The starting design was a nanobody (VHH) modelled against prefoldin subunit 2 from Tylenchina; the target sequence used may be a single domain of that protein. Both chains are numbered sequentially from the first residue shown.

Target sequence: MANASADQQKIVEGFQKLREQQQQTVSEITRLEAELRENQTVLKNIETLDGNRRCFRQLGDTLVEHKVHELIVILGEVITKFKDRLKELNDQVVERGKEINSYKEKNNIRLLSQKDVLEIQKKQALEKISQIGKQEK
Starting design: QVQLVESGGGLVQAGDSLRLSCAASGRIDGIYFLGWFRQAPGKERERVASINSLVNEIDYADSVKGRFTISRDNAKRTLYLQMNTLKPEDTAVYYCAARGYTPPVYWGQGTQVTVSS

Co-folded model of the target and the binder:
């Protein structure tokens, strides 16, 4: 009996946790997409250069020297890994979205079966009294 | 060693379509990059469209997006460029190019495309 508010709070907290996890996944997708675009831009810029030309790739605070033909292969591997990870994360977003929707339906349906019907009945009764005067139908 | 031969160029009117072909022969194992480039008089050669199999990406220059389509037929060892809604600024010599894991980049001889207004 005294746990009705605590049960509702647990439901809200569970929903918020799922949404927070979804936001974290979406934020990681956004970051990885930006990194993917940066690597794709570099690849497009060097694809047409002489393969023996020297170039540099930044790894954190370190510059690593490569020949163009070597860097192309390295960037291809990096791009592929980003794409694979993005696919995994997008699949997680889809699956967690289903989980969030099920959570909403399960908890909203229970609330709708009693509270919503009572609220609608109360609202209809009040509207009839205030709008139509003393008549009820 | 890879040999590339372009065909399908010509003189057309603005709004017309052309399809360029690039036939590849020789040892094409290990080729991961195939592309169409163009060079107008007095300008630098620029990428028009390309396929990079290392990353499974197709790229188009902004000026041709929605009008040009790159494709390939592995059985025929042929690269295509379908050019629709041609404009006078598309006038150039068009080259196909191929790149593998080691130098060099292989180039065709080029085919002239001229679009009159």
């Amino acid at each position: 009996m005294a746990n009705a508010s605590a049960d509702q709070q647990k439901i809200v907290e569970g929903f918020q946790k799922l949404r927070e996890q979804q936001q974290q996944t979406v934020s990681e997708i956004t970051r990885l997409e930006a990194e993917l675009r940066e690597n794709q831009t570099v690849l497009k810029n060097i694809e047409t250069l002489d393969g023996n030309r020297r170039c540099f790739r930044q790894l954190g605070d370190t510059l690593v020297e490569h020949k163009v033909h070597e860097l192309i292969v390295i960037l291809g591997e990096v791009i592929t890994k980003f794409k694979d990870r993005l696919k995994e994360l997008n699949d997680q977003v889809v699956e967690r979205g289903k989980e969030i929707n099920s959570y909403k339906e399960k908890n909203n349906i229970r609330l709708l079966s009693q509270k919503d019907v009572l609220e609608i009945q109360k609202k209809q009764a009040l509207e009839k009294i205030s709008q139509i005067g003393k008549q009820e139908k | 060693q890879v040999q590339l031969v372009e065909s399908g160029g010509g003189l057309v009117q603005a709004g017309d379509s052309l399809r360029l072909s690039c036939a590849a022969s020789g040892r094409i194992d290990g080729i991961y990059f195939l592309g169409w480039f163009r060079q107008a008089p007095g300008k630098e050669r620029e990428r028009v469209a390309s396929i990079n199999s290392l990353v499974n990406e197709i790229d188009y220059a902004d000026s041709v997006k929605g009008r040009f389509t790159i494709s390939r037929d592995n059985a025929k060892r042929t690269l295509y460029l379908q050019m629709n809604t041609l404009k006078p600024e598309d006038t150039a010599v068009y080259y196909c190019a191929a790149r593998g894991y080691t130098p060099p980049v292989y180039w065709g001889q080029g085919t002239q495309v001229t679009v009159s207004s």

In the model, the nanobody sat across neighbouring helices of the target and the loop at Thr48 to Asn52. From CDR1, Tyr32 rested on target Ile72 and Phe33 on target Glu47. Framework Arg47 formed a salt bridge with target Glu47, and framework Phe37 lay against target Thr48. In CDR2, Asn52 hydrogen-bonded to target Glu47, Val55 filled a spot between target Leu43, Gly76 and Ile79, and Glu57 and Asp59 formed salt bridges with target Lys83 and Lys44. In CDR3, Arg99 reached the backbone of target Glu47 and Leu49, Tyr101 met target His69 and Val73, and Pro103 touched target Gly51 and His69. The structures are models, and each effect on binding given here was computed from the modelled interface, not measured at the bench.

Trial 1

This trial put glutamate in place of Asn56 and lysine in place of Arg99. The pair came out far behind in the prediction, and the working design stayed as it was. Asn56 (CDR2) had only grazed target Lys83, whereas the Arg99 side chain (CDR3) hydrogen-bonded to the backbone of target Glu47 and Leu49 and lay on target Ile72. The variant could not be placed reliably, so its contacts are unknown. Lysine keeps the positive charge but has fewer hydrogen-bonding groups than arginine, which may have contributed.

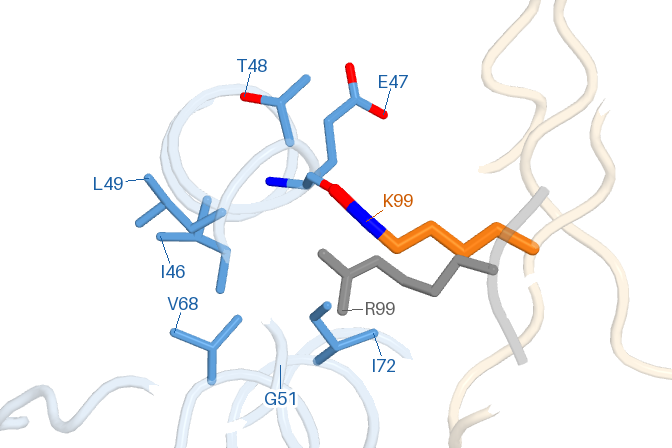
Lysine in place of Arg99 near target Glu47, Leu49 and Ile72, with the old side chain gray, the new one orange and the target's residues blue. The close-ups each come from a single predicted structure, whose polar contacts are dashed; the discussion ignores those that don't recur across predictions.

Trial 2

Three mutations were made together: aspartate in place of Ile28, serine in place of Asp29 (both CDR1) and asparagine in place of Tyr101 (CDR3). The set came out ahead in the prediction and became the working design. Neither CDR1 position had a steady target contact before or after. Tyr101 had made a backbone hydrogen bond to target His69 and rested on target Val73; Asn101 did neither. The contacts listed at these positions therefore do not explain the gain, and no single mutation can be credited. In the new model, Pro103 also shared a backbone-to-backbone hydrogen bond with target Gly51.

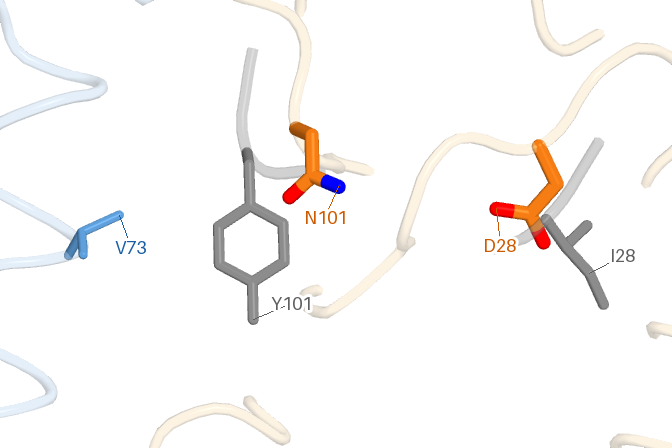
Asparagine in place of Tyr101 and aspartate in place of Ile28, with target Val73.

Trial 3

With asparagine in place of Arg99 and leucine in place of Val105, both in CDR3, the design came out far behind in the prediction, and neither mutation was kept. Arg99 still held the backbone of target Glu47 and Leu49, while Val105 only brushed target Thr48 and Leu49. No dependable placement emerged for the variant. Asparagine is shorter than arginine and uncharged, so it probably could not replace that reach, though the leucine may have mattered too.

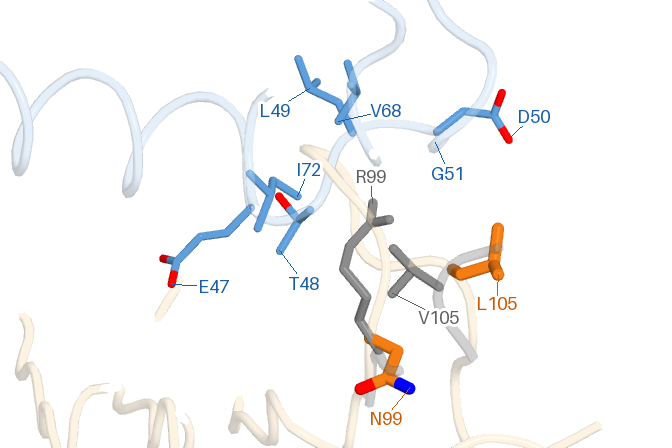
Asparagine in place of Arg99 and leucine in place of Val105, laid onto the earlier pose beside target Glu47, Thr48, Leu49 and Ile72.

Trial 4

Phenylalanine in place of Tyr32 and leucine in place of Phe33 changed two neighbours in CDR1. Together they fell far behind in the prediction, and the working design was unchanged. Tyr32 had lain on target Ile72, and Phe33 on target Glu47 and Thr48. The variant's pose was too uncertain to compare. One mutation removed a hydroxyl and the other an aromatic ring; either loss could have contributed.

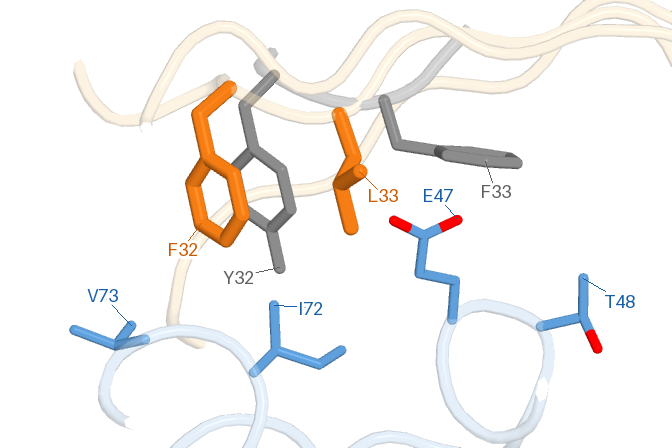
Leucine in place of Phe33 and phenylalanine in place of Tyr32, near target Glu47, Thr48 and Ile72.

Trial 5

Here glutamine replaced Glu57 and tyrosine replaced Asp59, both in CDR2. The prediction put the variant far behind, and the working design stood. Glu57 had hydrogen-bonded to target Gln40 and formed a salt bridge with target Lys83; Gln57 kept only its packing against Gln40. Asp59 had paired with target Lys44; Tyr59 still lay against that lysine, but without a salt bridge. The likely reason is charge: both replacements are neutral, and both face lysines.

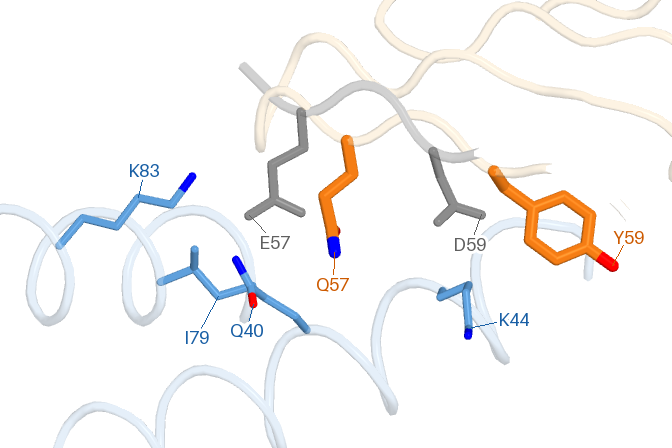
Glutamine in place of Glu57 and tyrosine in place of Asp59, facing target Gln40, Lys44 and Lys83.

Trial 6

Threonine was placed at three CDR3 positions, replacing Arg99, Pro103 and Val105. This came out far behind in the prediction and was dropped. Besides the Arg99 contacts already described, Pro103 had its backbone hydrogen bond with target Gly51 and rested on target Gly51, Asn52 and His69. The modelling gave no trustworthy position for the variant. Threonine is too short and uncharged to stand in for arginine, a plausible part of the loss, but the three changes cannot be separated.

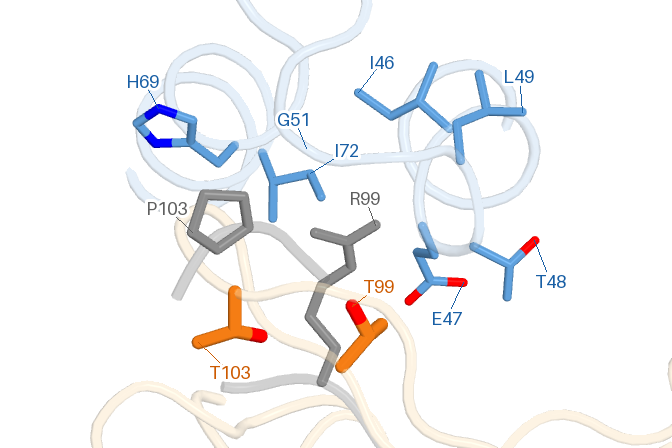
Threonine in place of Arg99 and Pro103, laid onto the earlier pose near target Glu47, Leu49, Gly51 and His69.

Trial 7

Isoleucine replaced Val55, aspartate replaced Glu57 and valine replaced Pro103. The combination came out behind in the prediction, though not by a large margin, and the working design was retained. Ile55 kept all of Val55's contacts: target Leu43, Gly76 and Ile79, plus the backbone hydrogen bond to target Lys83. Asp57 lost the link to target Gln40 and the salt bridge, only skimming Lys83. Val103 still lay on target Gly51, Asn52 and His69 but lost the backbone hydrogen bond. Aspartate's shorter side chain may explain the lost reach at position 57.

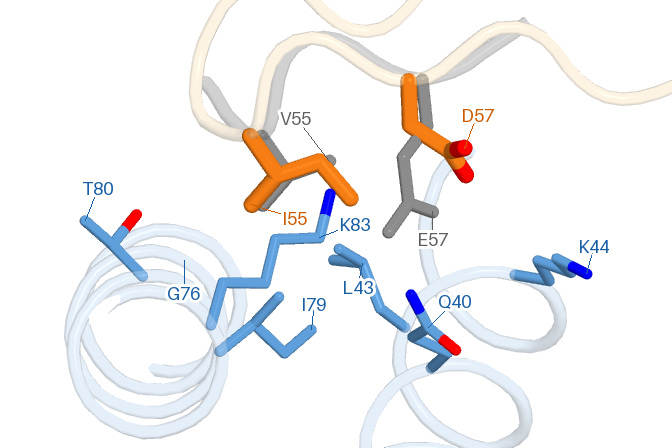
Isoleucine in place of Val55 and aspartate in place of Glu57, around target Leu43, Gly76, Ile79 and Lys83.

Trial 8

In CDR2, asparagine replaced Leu54, tryptophan replaced Glu57 and asparagine replaced Asp59. The result was far behind in the prediction, so nothing was carried forward. Leu54 had made only slight contact with target Ile72 and Thr80, but Glu57 and Asp59 supplied the salt bridges to target Lys83 and Lys44. The variant had no reliable pose. Removing both negative charges opposite two lysines is a reasonable, unproven explanation.

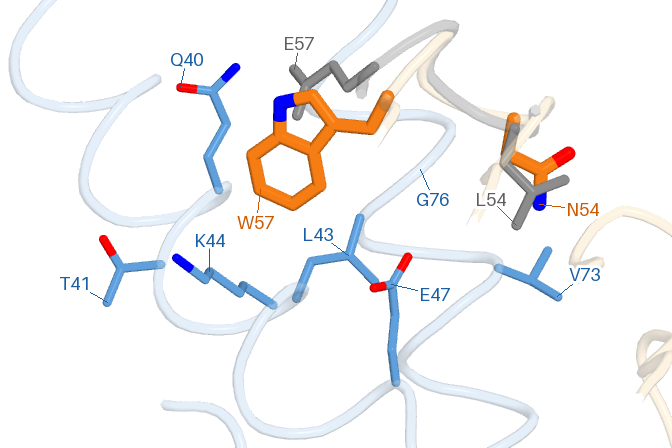
Tryptophan in place of Glu57 and asparagine in place of Leu54, near target Gln40, Leu43, Lys44 and Gly76.

Trial 9

Glutamate in place of Asp59 (CDR2) was paired with isoleucine in place of Val105 (CDR3). The pair came out ahead in the prediction, and both mutations entered the working design. Glu59 preserved the salt bridge and packing with target Lys44. Ile105 settled against target Thr48, where Val105 had made only marginal contact. Isoleucine's extra carbon offers more nonpolar surface, which may have helped, but the trial does not separate the two mutations.

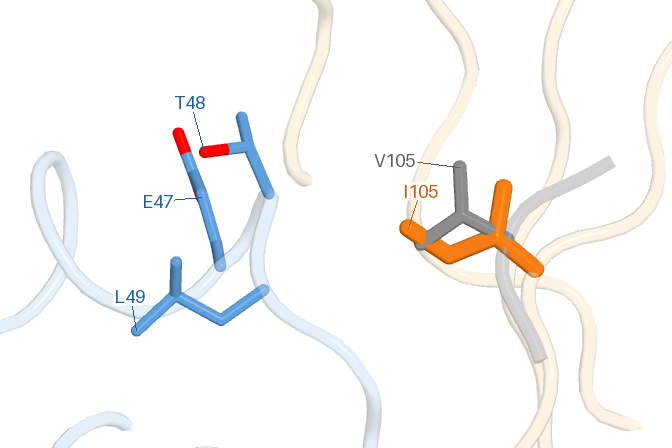
Isoleucine in place of Val105, near target Glu47, Thr48 and Leu49.

Trial 10

Tryptophan in place of Tyr32 and arginine in place of Pro103 came out far behind in the prediction, leaving the working design as it was. Trp32 kept its contact with target Ile72 and added one with target Glu47. Arg103, by contrast, lost the backbone hydrogen bond to target Gly51 and all steady contact there, while the binder's Arg99 moved off Ile72 onto Glu47. A long, charged side chain probably suited proline's compact site poorly.

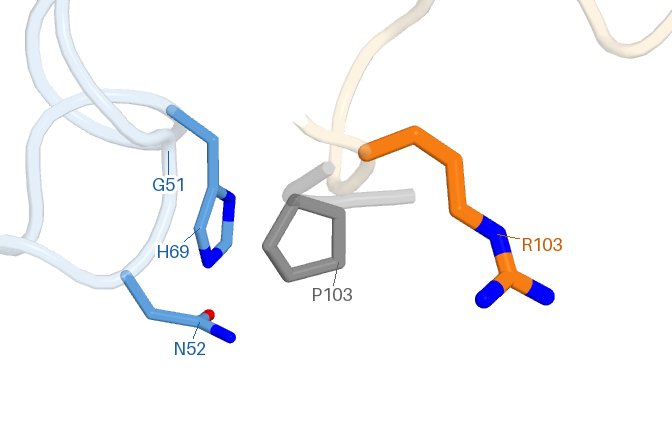
Arginine in place of Pro103, beside target Gly51, Asn52 and His69.

Trial 11

Lysine replaced Phe33, tyrosine replaced Glu59 and asparagine replaced Pro103. The set came out far behind in the prediction and was not kept. Phe33 had rested on target Glu47, Glu59 had paired with target Lys44, and Pro103 had contacted target Gly51, Asn52 and His69. The variant could not be positioned with confidence. Losing the negative charge opposite Lys44 is one likely cost among three entangled changes.

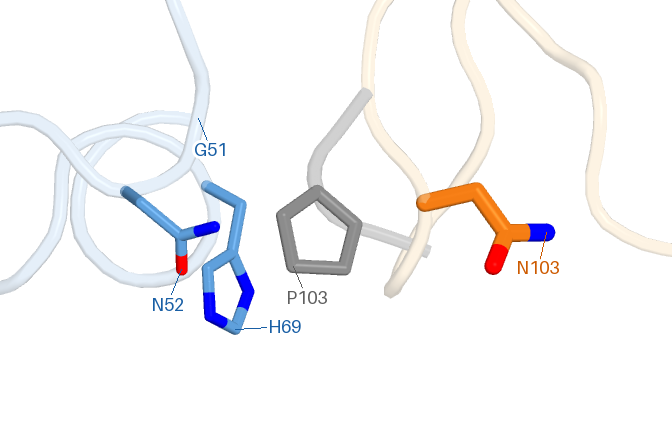
Asparagine in place of Pro103, laid onto the earlier pose near target Gly51, Asn52 and His69.

Trial 12

Glycine replaced Glu57, tryptophan replaced Glu59 and threonine replaced Ile105. In the prediction this variant came out far behind, and the working design remained. Gly57 and Thr105 had no steady target contacts, and Trp59 touched target Lys44 without a salt bridge. The whole pose shifted: Val55 left target Leu43 and Ile79, while Leu54 gained target His69. The loss of both acidic side chains probably weakened the predicted hold on the lysines.

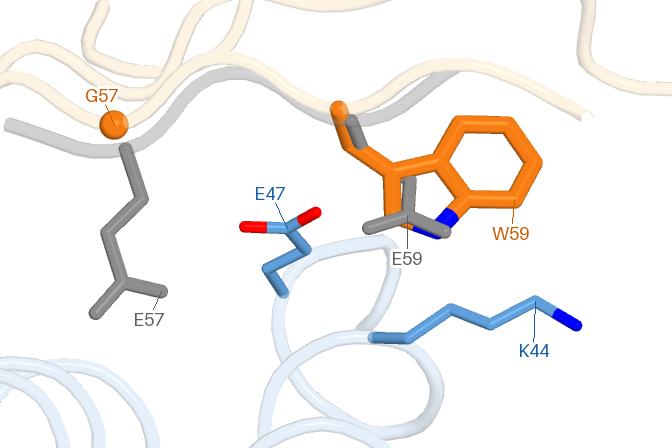
Glycine in place of Glu57 and tryptophan in place of Glu59, with the old binder laid onto the new pose near target Lys44 and Glu47.

Trial 13

Phenylalanine in place of Val55 came with aspartate in place of Glu59, a return to the starting residue. The pair was far behind in the prediction and was set aside. Val55 had nestled against target Leu43, Gly76 and Ile79. The variant's pose was unresolved. Phenylalanine is much bulkier than valine and may have been too large for this spot.

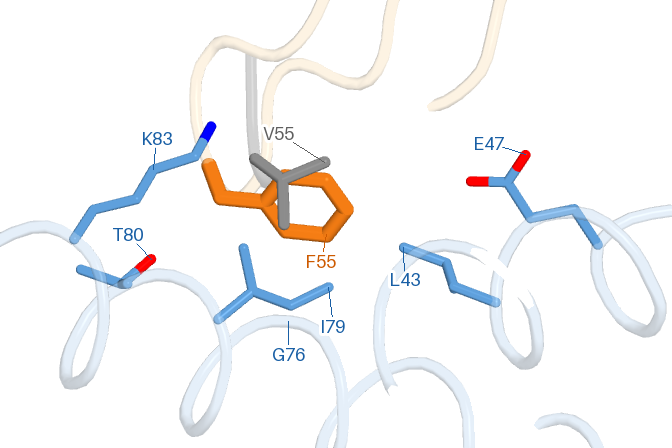
Phenylalanine in place of Val55, near target Leu43, Gly76, Ile79 and Lys83.

Trial 14

Leucine replaced Val55 and alanine replaced Pro103. Again the prediction placed the variant far behind, and the working design held. Val55 had its nonpolar contacts and backbone hydrogen bond to target Lys83; Pro103 had its contacts around target Gly51. Without a credible pose, the contacts cannot show which change mattered. Alanine's smaller side chain would offer less surface than proline, a possible factor.

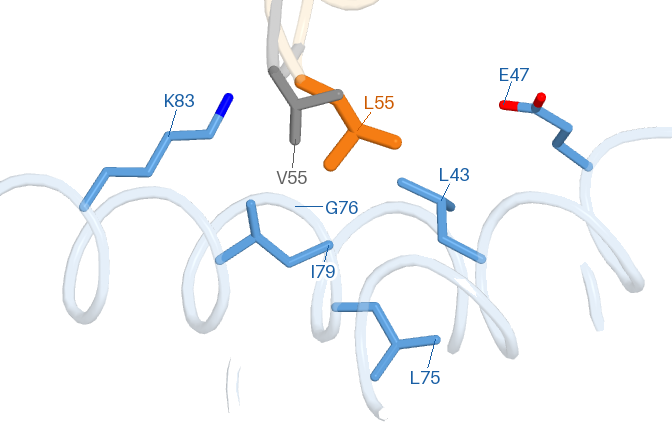
Leucine in place of Val55, laid onto the earlier pose near target Leu43, Gly76, Ile79 and Lys83.

Trial 15

Aspartate replaced Leu54 and leucine replaced Val55, side by side in CDR2. They came out far behind in the prediction, and neither was adopted. Leu54 had lightly touched target Ile72, Val73, Gly76 and Thr80, next to Val55's closer contacts. The variant had no dependable placement. A charged aspartate is a poor match for largely nonpolar surroundings, which may account for part of the loss.

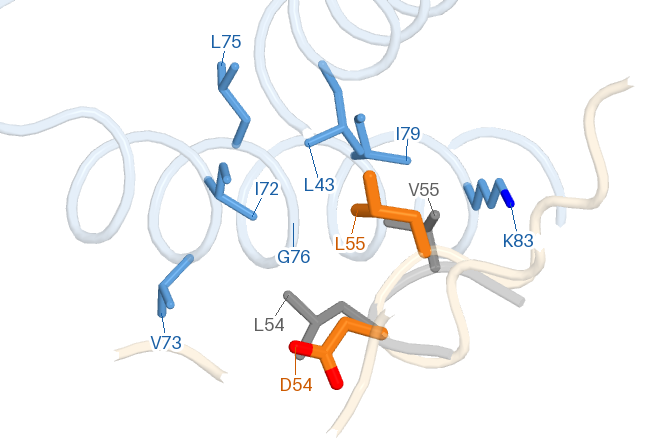
Aspartate in place of Leu54 and leucine in place of Val55, laid onto the earlier pose near target Leu43, Ile72, Val73 and Gly76.

The final design

The best design was the one reached in trial 9, carrying Asp28, Ser29, Glu59, Asn101 and Ile105. It came out far ahead of the starting design in the prediction, with moderate confidence in its modelled interface.

Final design: QVQLVESGGGLVQAGDSLRLSCAASGRDSGIYFLGWFRQAPGKERERVASINSLVNEIEYADSVKGRFTISRDNAKRTLYLQMNTLKPEDTAVYYCAARGNTPPIYWGQGTQVTVSS

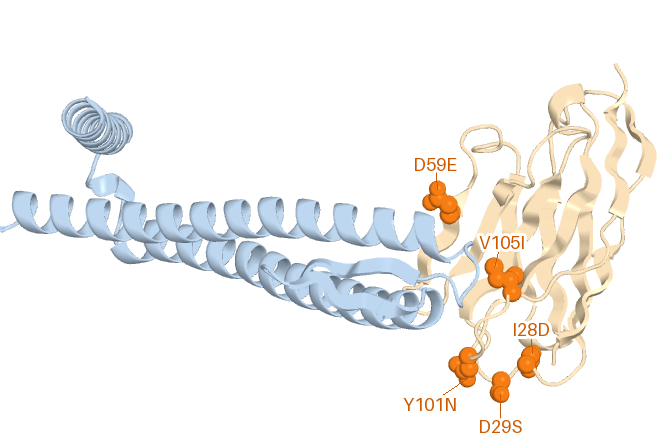
The whole final complex, with the target pale blue, the binder pale orange and the side chains that differ from the start shown as orange spheres.

What this target wants from a binder

The predictions favor acidic side chains at binder positions 57 and 59, facing target Lys83 and Lys44. At 57, glutamate was never bettered, even by the shorter aspartate; at 59, both acids formed the salt bridge, while neutral replacements appeared only in losing sets. Arginine is favored at 99, where its side chain holds the backbone of target Glu47 and Leu49; lysine, asparagine and threonine all came with large predicted losses. Proline is favored at 103, beside target Gly51, and a compact nonpolar residue at 55, with valine the safest choice. Isoleucine at 105 is a reasonable pick against target Thr48, and the aromatic pair Tyr32 and Phe33 is best left alone.

The predictions advise against neutral residues opposite the lysines, long or polar replacements for Pro103, and phenylalanine or leucine at 55. These lessons keep some doubt, because every trial combined mutations and many losing variants had no reliable pose. The gain from the changes at 28, 29 and 101 remains unexplained by contacts, and Phe37, Arg47 and Asn52, though part of the modelled interface, were never varied.